A minibinder against a Bacteroidota acyl-CoA thioesterase

The starting design is an 83-residue minibinder set against an acyl-CoA thioesterase from Bacteroidota. All structures and binding effects here are model predictions, so experiments might show something different.

Target sequence: MNYDTFTLNITVNSTHIDDMQHVNNVVYLQWVQEVALAHWNTVNEDIRKKYNWVALRHEIDYKSQGFVGDELIAQTWVHSFEGVKSIRMVQIIRTTDNKLLAEARSTWCLLNAANNRPTKVPDEIRNSIHAEV

Starting binder: MRRRRIRVRIEPFSLEQVEELMEELRDREGDYVEVDLRLVIDGKGEYEGRFRMPRDINSPEEVQEFVLREAARFYEEVERRLR

Here is the predicted structure of the unmutated complex.
């Protein structure tokens, strides 16, 4: 089964930069959540409105620094759906030299939007976003 | 100095805590809900912080935005202490 990969383009500007003149580590976390949301927003609205997601864990490896003017992609996919959870991967890559700047593994819990209780990931989500495994 | 690879783990909630959090938000008692945040920085240690989430934050989307902002603030605070 082929899995779905979603990509956003990012241009680093001065709002992303800390006092040390490189991308603030907190901004990578914001991009991790932004690309995950953007990927979720590709799912049909009638499905999306029945569910919400809440993060249980983010693990982020900061591998190399980014700088003003860098052109990046944030690429994301779901590794797996496991009960009420999804394991999502994000890679943030500078396109000019193909350097991996940051890599994240996030665990998300699916909620039923009507009562906000954890709920098993249903087939309609599995069929809308195909996991890697 | 030399750039370093850093792994950071941010754990706002356990699965068990998600149900408790959503129950406390619906209960509408008090002015806030206290949330414990665990931050792990490889090579440095584990750090725990606590923040107060106002009761008027009551959707999972709002919870995620609040937690992200507080996690970011806490991470920067911890980095400052490690300097």
């Amino acid at each position: 089964m082929n899995y779905d990969t979603f990509t956003l383009n990012i241009t680093v500007n001065s709002t992303h930069i800390d006092d040390m003149q490189h991308v603030n580590n907190v901004v990578y976390l914001q991009w991790v959540q932004e690309v995950a949301l953007a990927h979720w927003n590709t799912v049909n609205e009638d499905i999306r409105k029945k569910y919400n997601w809440v993060a249980l864990r983010h693990e982020i490896d900061y591998k190399s620094q980014g700088f003003v003017g860098d052109e990046l992609i944030a690429q994301t996919w779901v590794h797996s759906f496991e009960g009420v959870k999804s394991i999502r991967m994000v890679q943030i890559i500078r396109t000019t030299d193909n350097k991996l700047l940051a890599e994240a593994r996030s665990t998300w819990c699916l909620l039923n939007a009507a009562n906000n209780r954890p709920t098993k990931v249903p087939d309609e989500i599995r069929n809308s976003i195909h996991a890697e495994v | 100095m030399r750039r370093r690879r850093i792994r950071v783990r941010i754990e706002p909630f356990s699965l068990e805590q998600v149900e408790e959090l959503m129950e406390e938000l619906r209960d509408r008692e008090g002015d806030y809900v206290e949330v414990d945040l665990r931050l792990v920085i490889d090579g440095k240690g584990e750090y725990e912080g606590r923040f107060r989430m106002p009761r008027d934050i009551n959707s999972p989307e709002e919870v995620q935005e609040f937690v992200l902002r507080e996690a970011a603030r806490f991470y920067e605070e911890v980095e400052r202490r490690l300097r």

The binder's first strand runs alongside a target strand, with binder I6, V8 and I10 making backbone hydrogen bonds to target Y62, I60 and H58. Between them, binder R7, R9 and E11 form salt bridges to target D61, E59 and R57. The binder's first helix lies near target V84, C109 and the loop from N115 to P118. Its second helix stretches from target N52 and V54 across the helix bearing N25, V26 and L29.

Every mutation is in the binder, and each variant is built on and compared with the incumbent, the best design so far.

The R7K, F13H variant is one to drop, predicted to bind far worse. Strand residue R7 bridges to target D61, and loop residue F13 rests on target V54. Lysine keeps the charge but lacks arginine's broad hydrogen-bonding head, and histidine is more polar than phenylalanine. The variant has no reliable placement on the target, so neither change can be singled out.

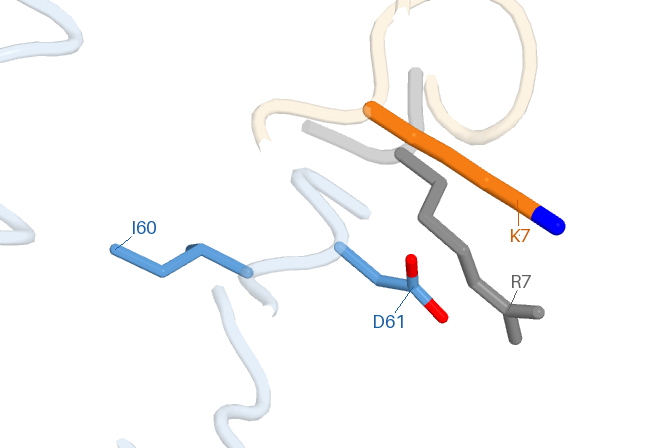
R7K near target I60 and D61, with the old side chain gray, the new one orange and target residues blue. The close-ups each come from a single predicted structure, whose polar contacts are dashed; the description keeps to bonds found in a majority of the models.

Should the binder carry R5K and I10F, its affinity is predicted to rise, and this variant becomes the incumbent. In the opening loop, R5 sits near the like-charged target K63, whereas K5 only grazes that area. On the strand, F10 keeps the backbone bond to target H58 and the contact with L29, and adds packing against H58 and I60. The ring plausibly fills this spot better, though R5K may contribute. Binder E19 loses its salt bridge to target R117.

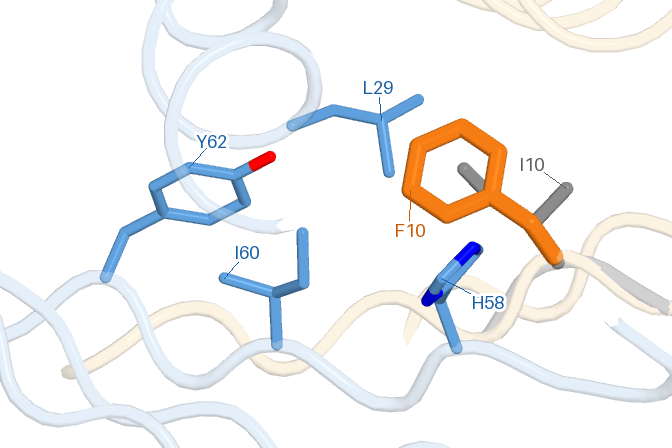
I10F among target L29, H58, I60 and Y62.

The V8T, R9W variant, modelled with the target, is seemingly a far weaker binder and finds no convincing position. Threonine puts a hydroxyl where V8 meets the ring of target Y62, and tryptophan cannot replace the R9 salt bridge to target E59. Either could unsettle the paired strands.

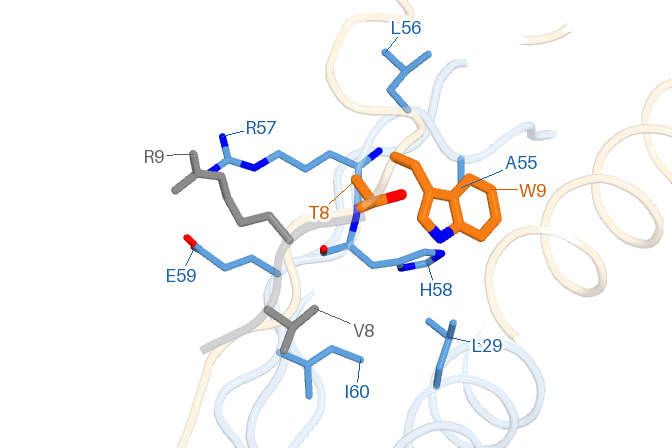
V8T and R9W, laid onto the earlier design's pose, beside target L29 and A55 through I60.

The I6V, Q64K variant is set aside, with weaker predicted binding. V6 retains the backbone bond to target Y62. On the second helix, Q64 lies against target V54 and A55 and hydrogen bonds to the A55 backbone, while K64 trades these for contact with W108. Binder E76 also leaves target V26. The likelier cost is replacing a well-paired amide with a charge in largely nonpolar surroundings.

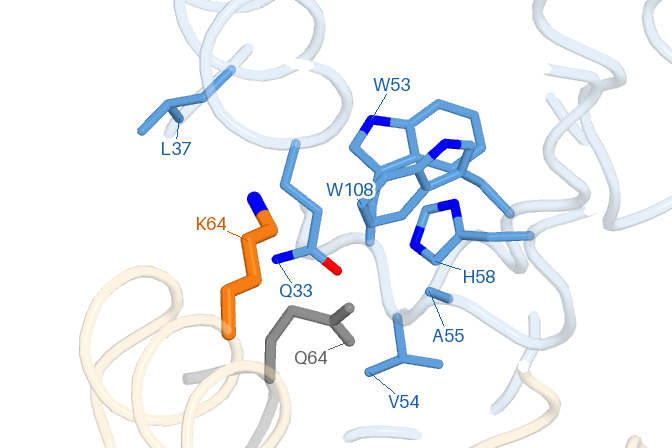
Q64K with target Q33, W53, V54, A55 and W108.

With A72L and E79K, both on the second helix, affinity is expected to fall. Leucine touches target V26 just as alanine does, and position 79 stays peripheral, brushing target N24 instead of N25. Elsewhere, binder R7 takes over the bridge to target E59 from R9, and binder R4 and K5 gain contacts. These shifts do not clearly explain the decline.

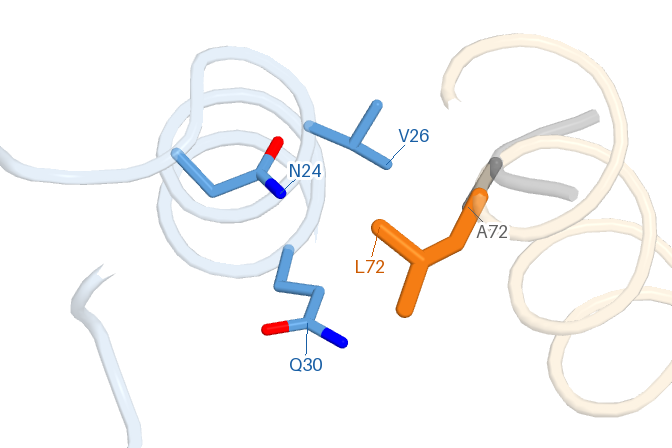
A72L near target N24, V26 and Q30.

The E11D variant is dropped, as its predicted binding is far worse and its placement uncertain. Strand residue E11 lies along target R57 and forms a salt bridge with it. Aspartate has the same charge but is one carbon shorter and less suited to strands. Since this mutation comes alone, it suggests that charge is not enough here and that reach or strand preference also matters.

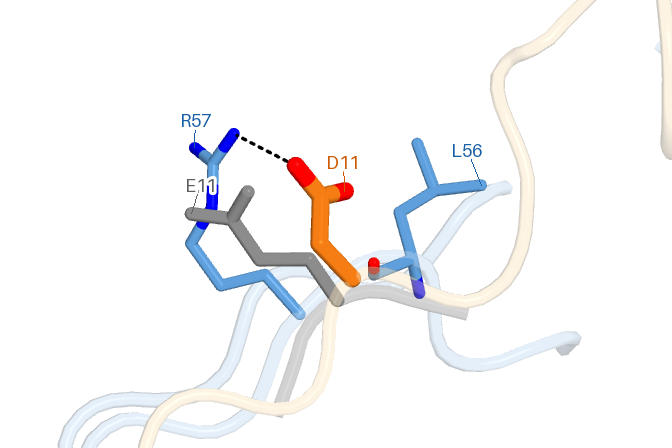
E11D beside target L56 and R57.

Modelled in complex, the K5I, F13V variant appears much weaker, with no dependable docking. In the incumbent, K5 only skims target Y62 and K63, and F13 only skims A55 and L56, so these contacts explain little. Both replacements branch close to the backbone and might restrict their loops.

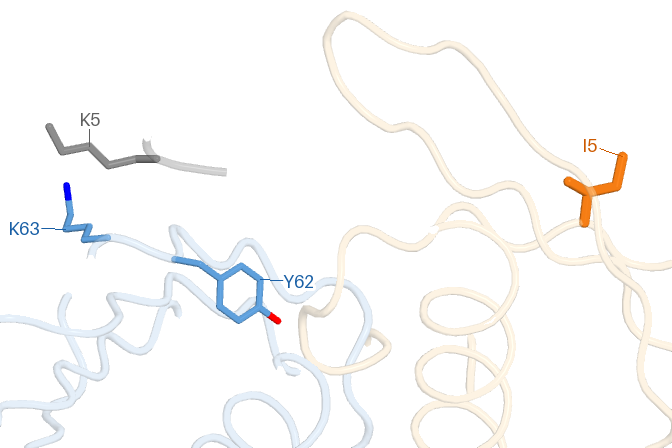
K5I, laid onto the earlier design's pose, near target Y62 and K63.

The L15M variant is not kept, since it is predicted to bind worse. On the first helix, L15 nestles against target V84 and P118, and methionine additionally reaches L56, K85 and C109. However, binder R7 and R9 lose contacts with target E59, and F10 loses packing with H58. The longer, more flexible side chain may gain its neighbours at the strand's expense.

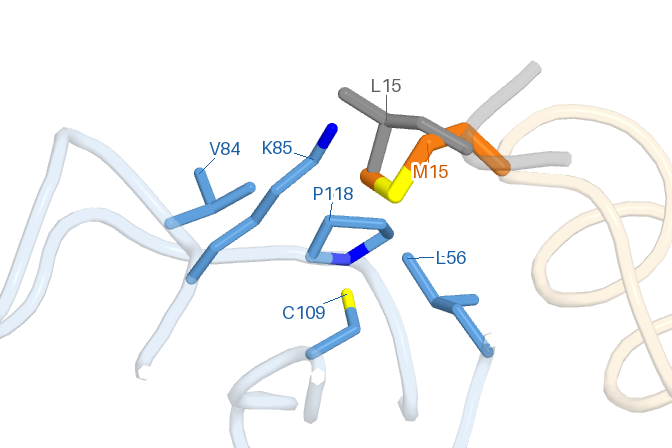
L15M among target L56, V84, K85, C109 and P118.

Should the binder carry E11L and E79Q, its predicted affinity falls sharply, and no trustworthy complex emerges. E79 is hardly in contact with the target, whereas leucine at 11 cannot form the salt bridge to target R57. Together with E11D, this points to a need for glutamate's combination of length and charge.

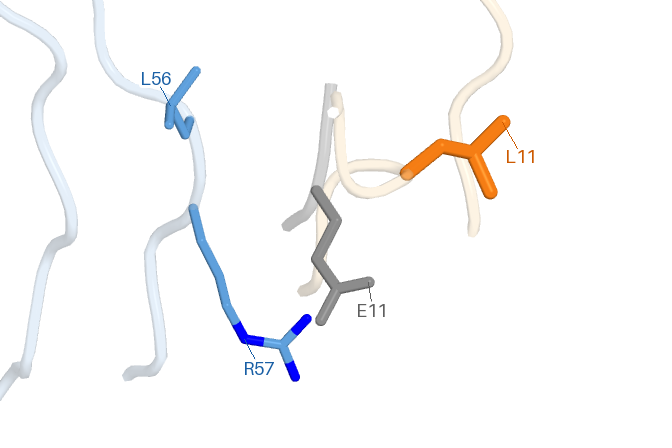
E11L beside target L56 and R57.

The R7L, E19M variant is seemingly a far weaker binder in the model, again without a settled position. R7 lies across target E59 and bridges to D61, while E19 on the first helix touches target P118. Leucine offers those two acids no countercharge, a plausible cause, although E19M is not tested separately.

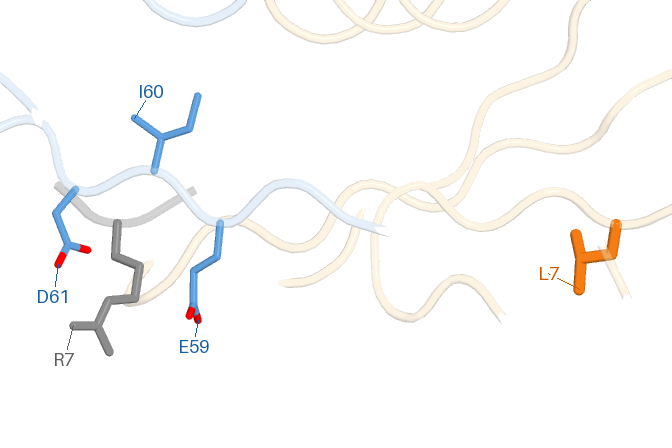
R7L, laid onto the earlier design's pose, near target E59, I60 and D61.

The R4G, P60V variant is a keeper, predicted to bind better. Loop position 4 only grazes target Y62 before and after. At the start of the second helix, valine keeps proline's contacts with target N52 and L111 but loses N116. The contacts do not account for the gain, which might come from a freer backbone or from less positive charge in the arginine-rich opening loop.

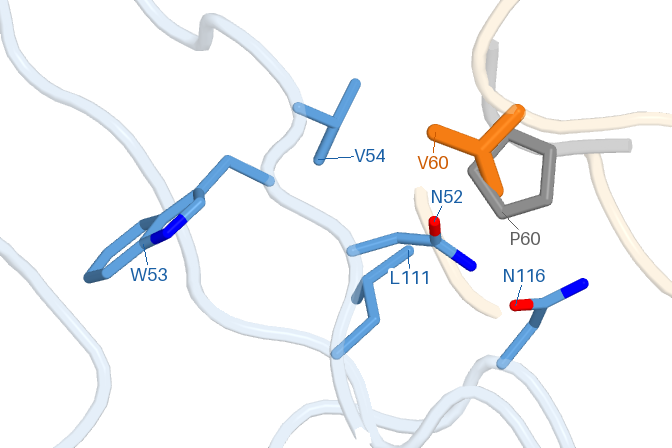
P60V near target N52, V54, L111 and N116.

With I6G, affinity is expected to rise, giving a new incumbent. Glycine gives up isoleucine's packing against target Y62 but preserves the backbone hydrogen bond, as valine did. This isolated mutation suggests that the backbone does the useful work here, and that flexibility may help where the loop enters the strand.

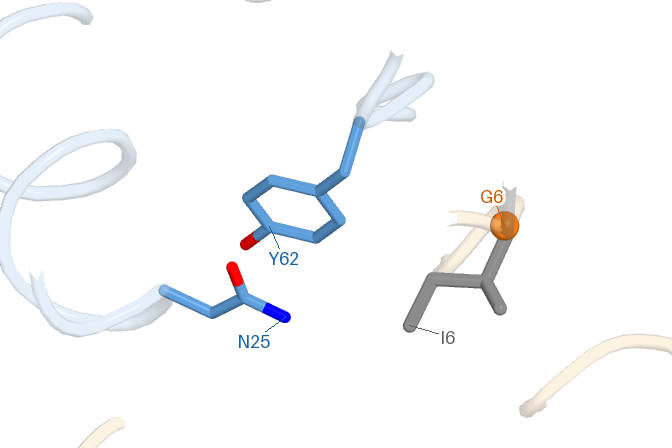
I6G near target N25 and Y62.

The F13L, Q64N variant, modelled with the target, looks like a stronger binder and is carried forward. L13 makes only glancing contact where F13 rested on target V54. N64 keeps glutamine's contact with V54 and its bond to the A55 backbone, adds a bond to the backbone of target W53, and uses its own backbone to bond with target Q33. The shorter amide seems well matched to this site, though the pair shares the credit. Binder R9 also gains contact with target E59, and V60 with V54.

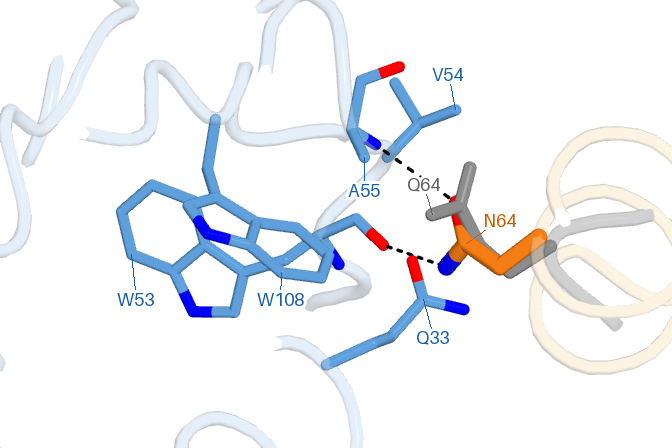
Q64N among target Q33, W53, V54, A55 and W108.

The G4M, Y75Q variant is discarded, with much weaker predicted binding. Position 4 remains marginal. On the second helix, Y75 hydrogen bonds to target N25 and covers N25 and V26, whereas glutamine turns to Y62. Binder M1 and R3 gain contacts, but R7 loses its bridge to target D61, F10 leaves I60 and L15 leaves P118. Removing the ring may loosen the whole fit.

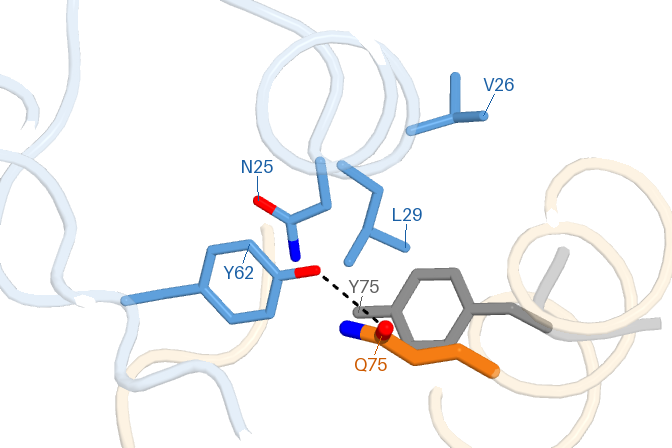
Y75Q with target N25, V26, L29 and Y62.

Should the binder carry N64Y and E76D, predicted affinity drops steeply and the binding position becomes unclear. Tyrosine is probably too bulky to reproduce the N64 bonds to the target backbone. Farther along that helix, aspartate may fall short of target N24 and V26, which E76 reaches. Either could be responsible.

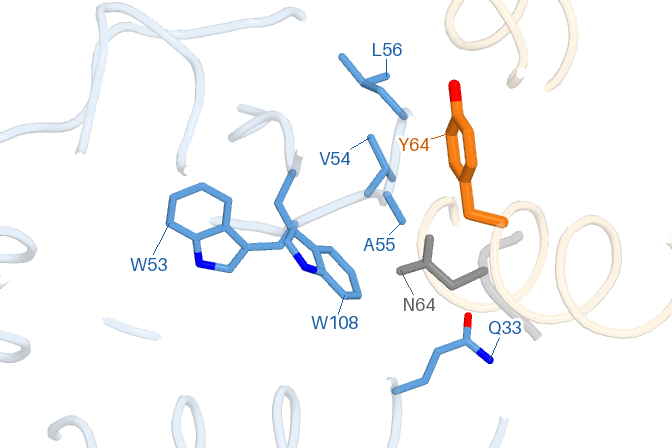
N64Y among target Q33, W53 through L56, and W108.

The R7K, A72L variant is seemingly a weaker binder when modelled. R7 now bridges both target E59 and D61, while lysine merely touches D61. L72 extends from target V26 to L29 and Q30, and binder E76 loses its bond to target N24. The missing salt bridges are a likely cost, consistent with the earlier variants lacking R7.

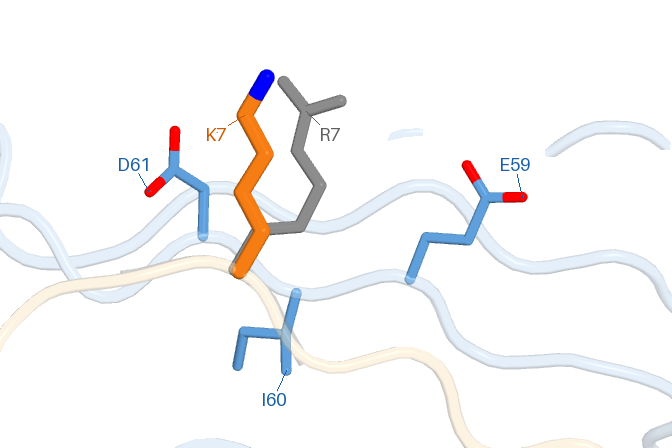
R7K beside target E59, I60 and D61.

The L13E, E19L variant is dropped, predicted to bind far worse and lacking a credible placement. Glutamate brings a charge close to the nonpolar target V54, A55 and L56, which may be costly. Leucine replaces the acid that touches target P118. As with E19M, the accompanying mutation obscures what position 19 contributes.

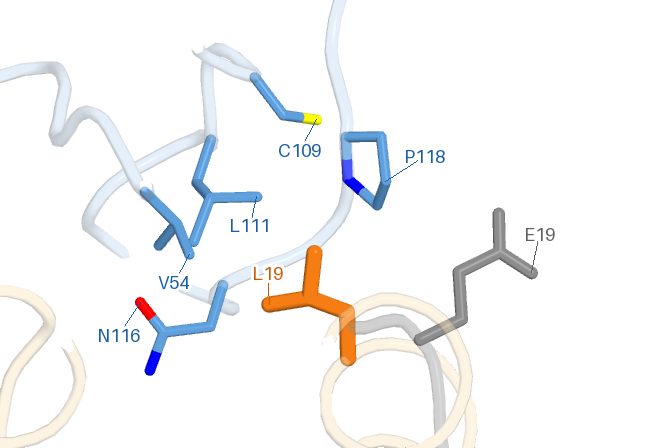
E19L near target V54, C109, L111, N116 and P118.

With P12L and A72L, affinity is predicted to rise, and both are kept. Just past the strand, P12 simply rests on target L56. L12 contacts A55 as well, and both L12 and L13 now make backbone hydrogen bonds to L56. Proline has no backbone NH and constrains the chain, so replacing it plausibly extends the strand pairing. Binder L15 shifts from target P118 toward L56 and K85, and L72 again spans target V26, L29 and Q30. Since A72L also appears in variants predicted to be weaker, P12L is the likelier driver, though it is never tested alone.

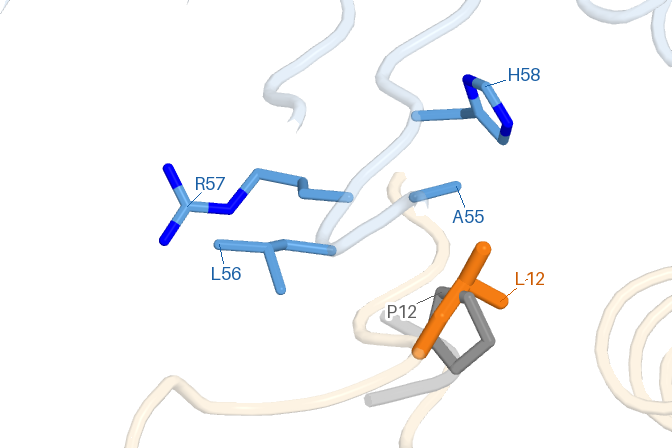
P12L alongside target A55, L56, R57 and H58.

This variant is the best overall, with a confidently modelled interface and far better predicted binding than the start. It carries R4G, R5K, I6G, I10F, P12L, F13L, P60V, Q64N and A72L.

Final binder: MRRGKGRVRFELLSLEQVEELMEELRDREGDYVEVDLRLVIDGKGEYEGRFRMPRDINSVEEVNEFVLREALRFYEEVERRLR

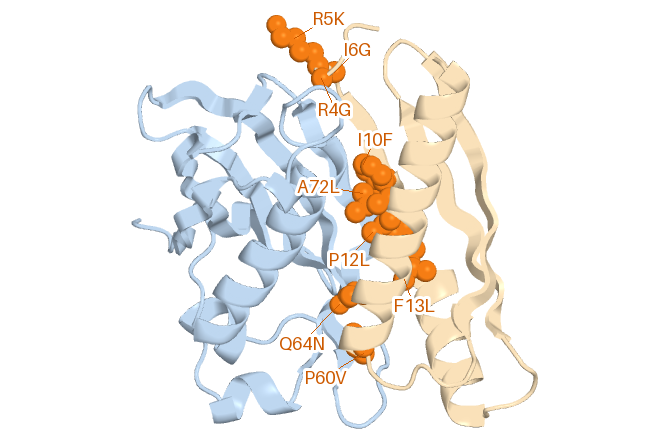
The final complex, with the target pale blue, the binder pale orange and side chains that differ from the start shown as orange spheres.

For this target, the predictions favor a binder strand paired along target L56 to Y62, with glycine at binder position 6 and leucine rather than proline at 12. On one face, they favor binder R7 toward target E59 and D61, and E11 toward target R57. On the other, they favor nonpolar V8 and aromatic F10 against target Y62, I60 and L29. Beyond the strand, the favored binder has leucines at 13 and 15, valine at 60, a short amide at 64 to bond with the target backbone, and L68, L72 and Y75 covering the target helix from N25 to Q33.

The predictions most clearly disfavor shortening binder E11 and swapping L15 for methionine. With less certainty, because the mutations come in pairs, they disfavor replacing binder R7 or Y75, altering V8 and R9 together, putting polar side chains at 13, and putting charge or bulk at 64.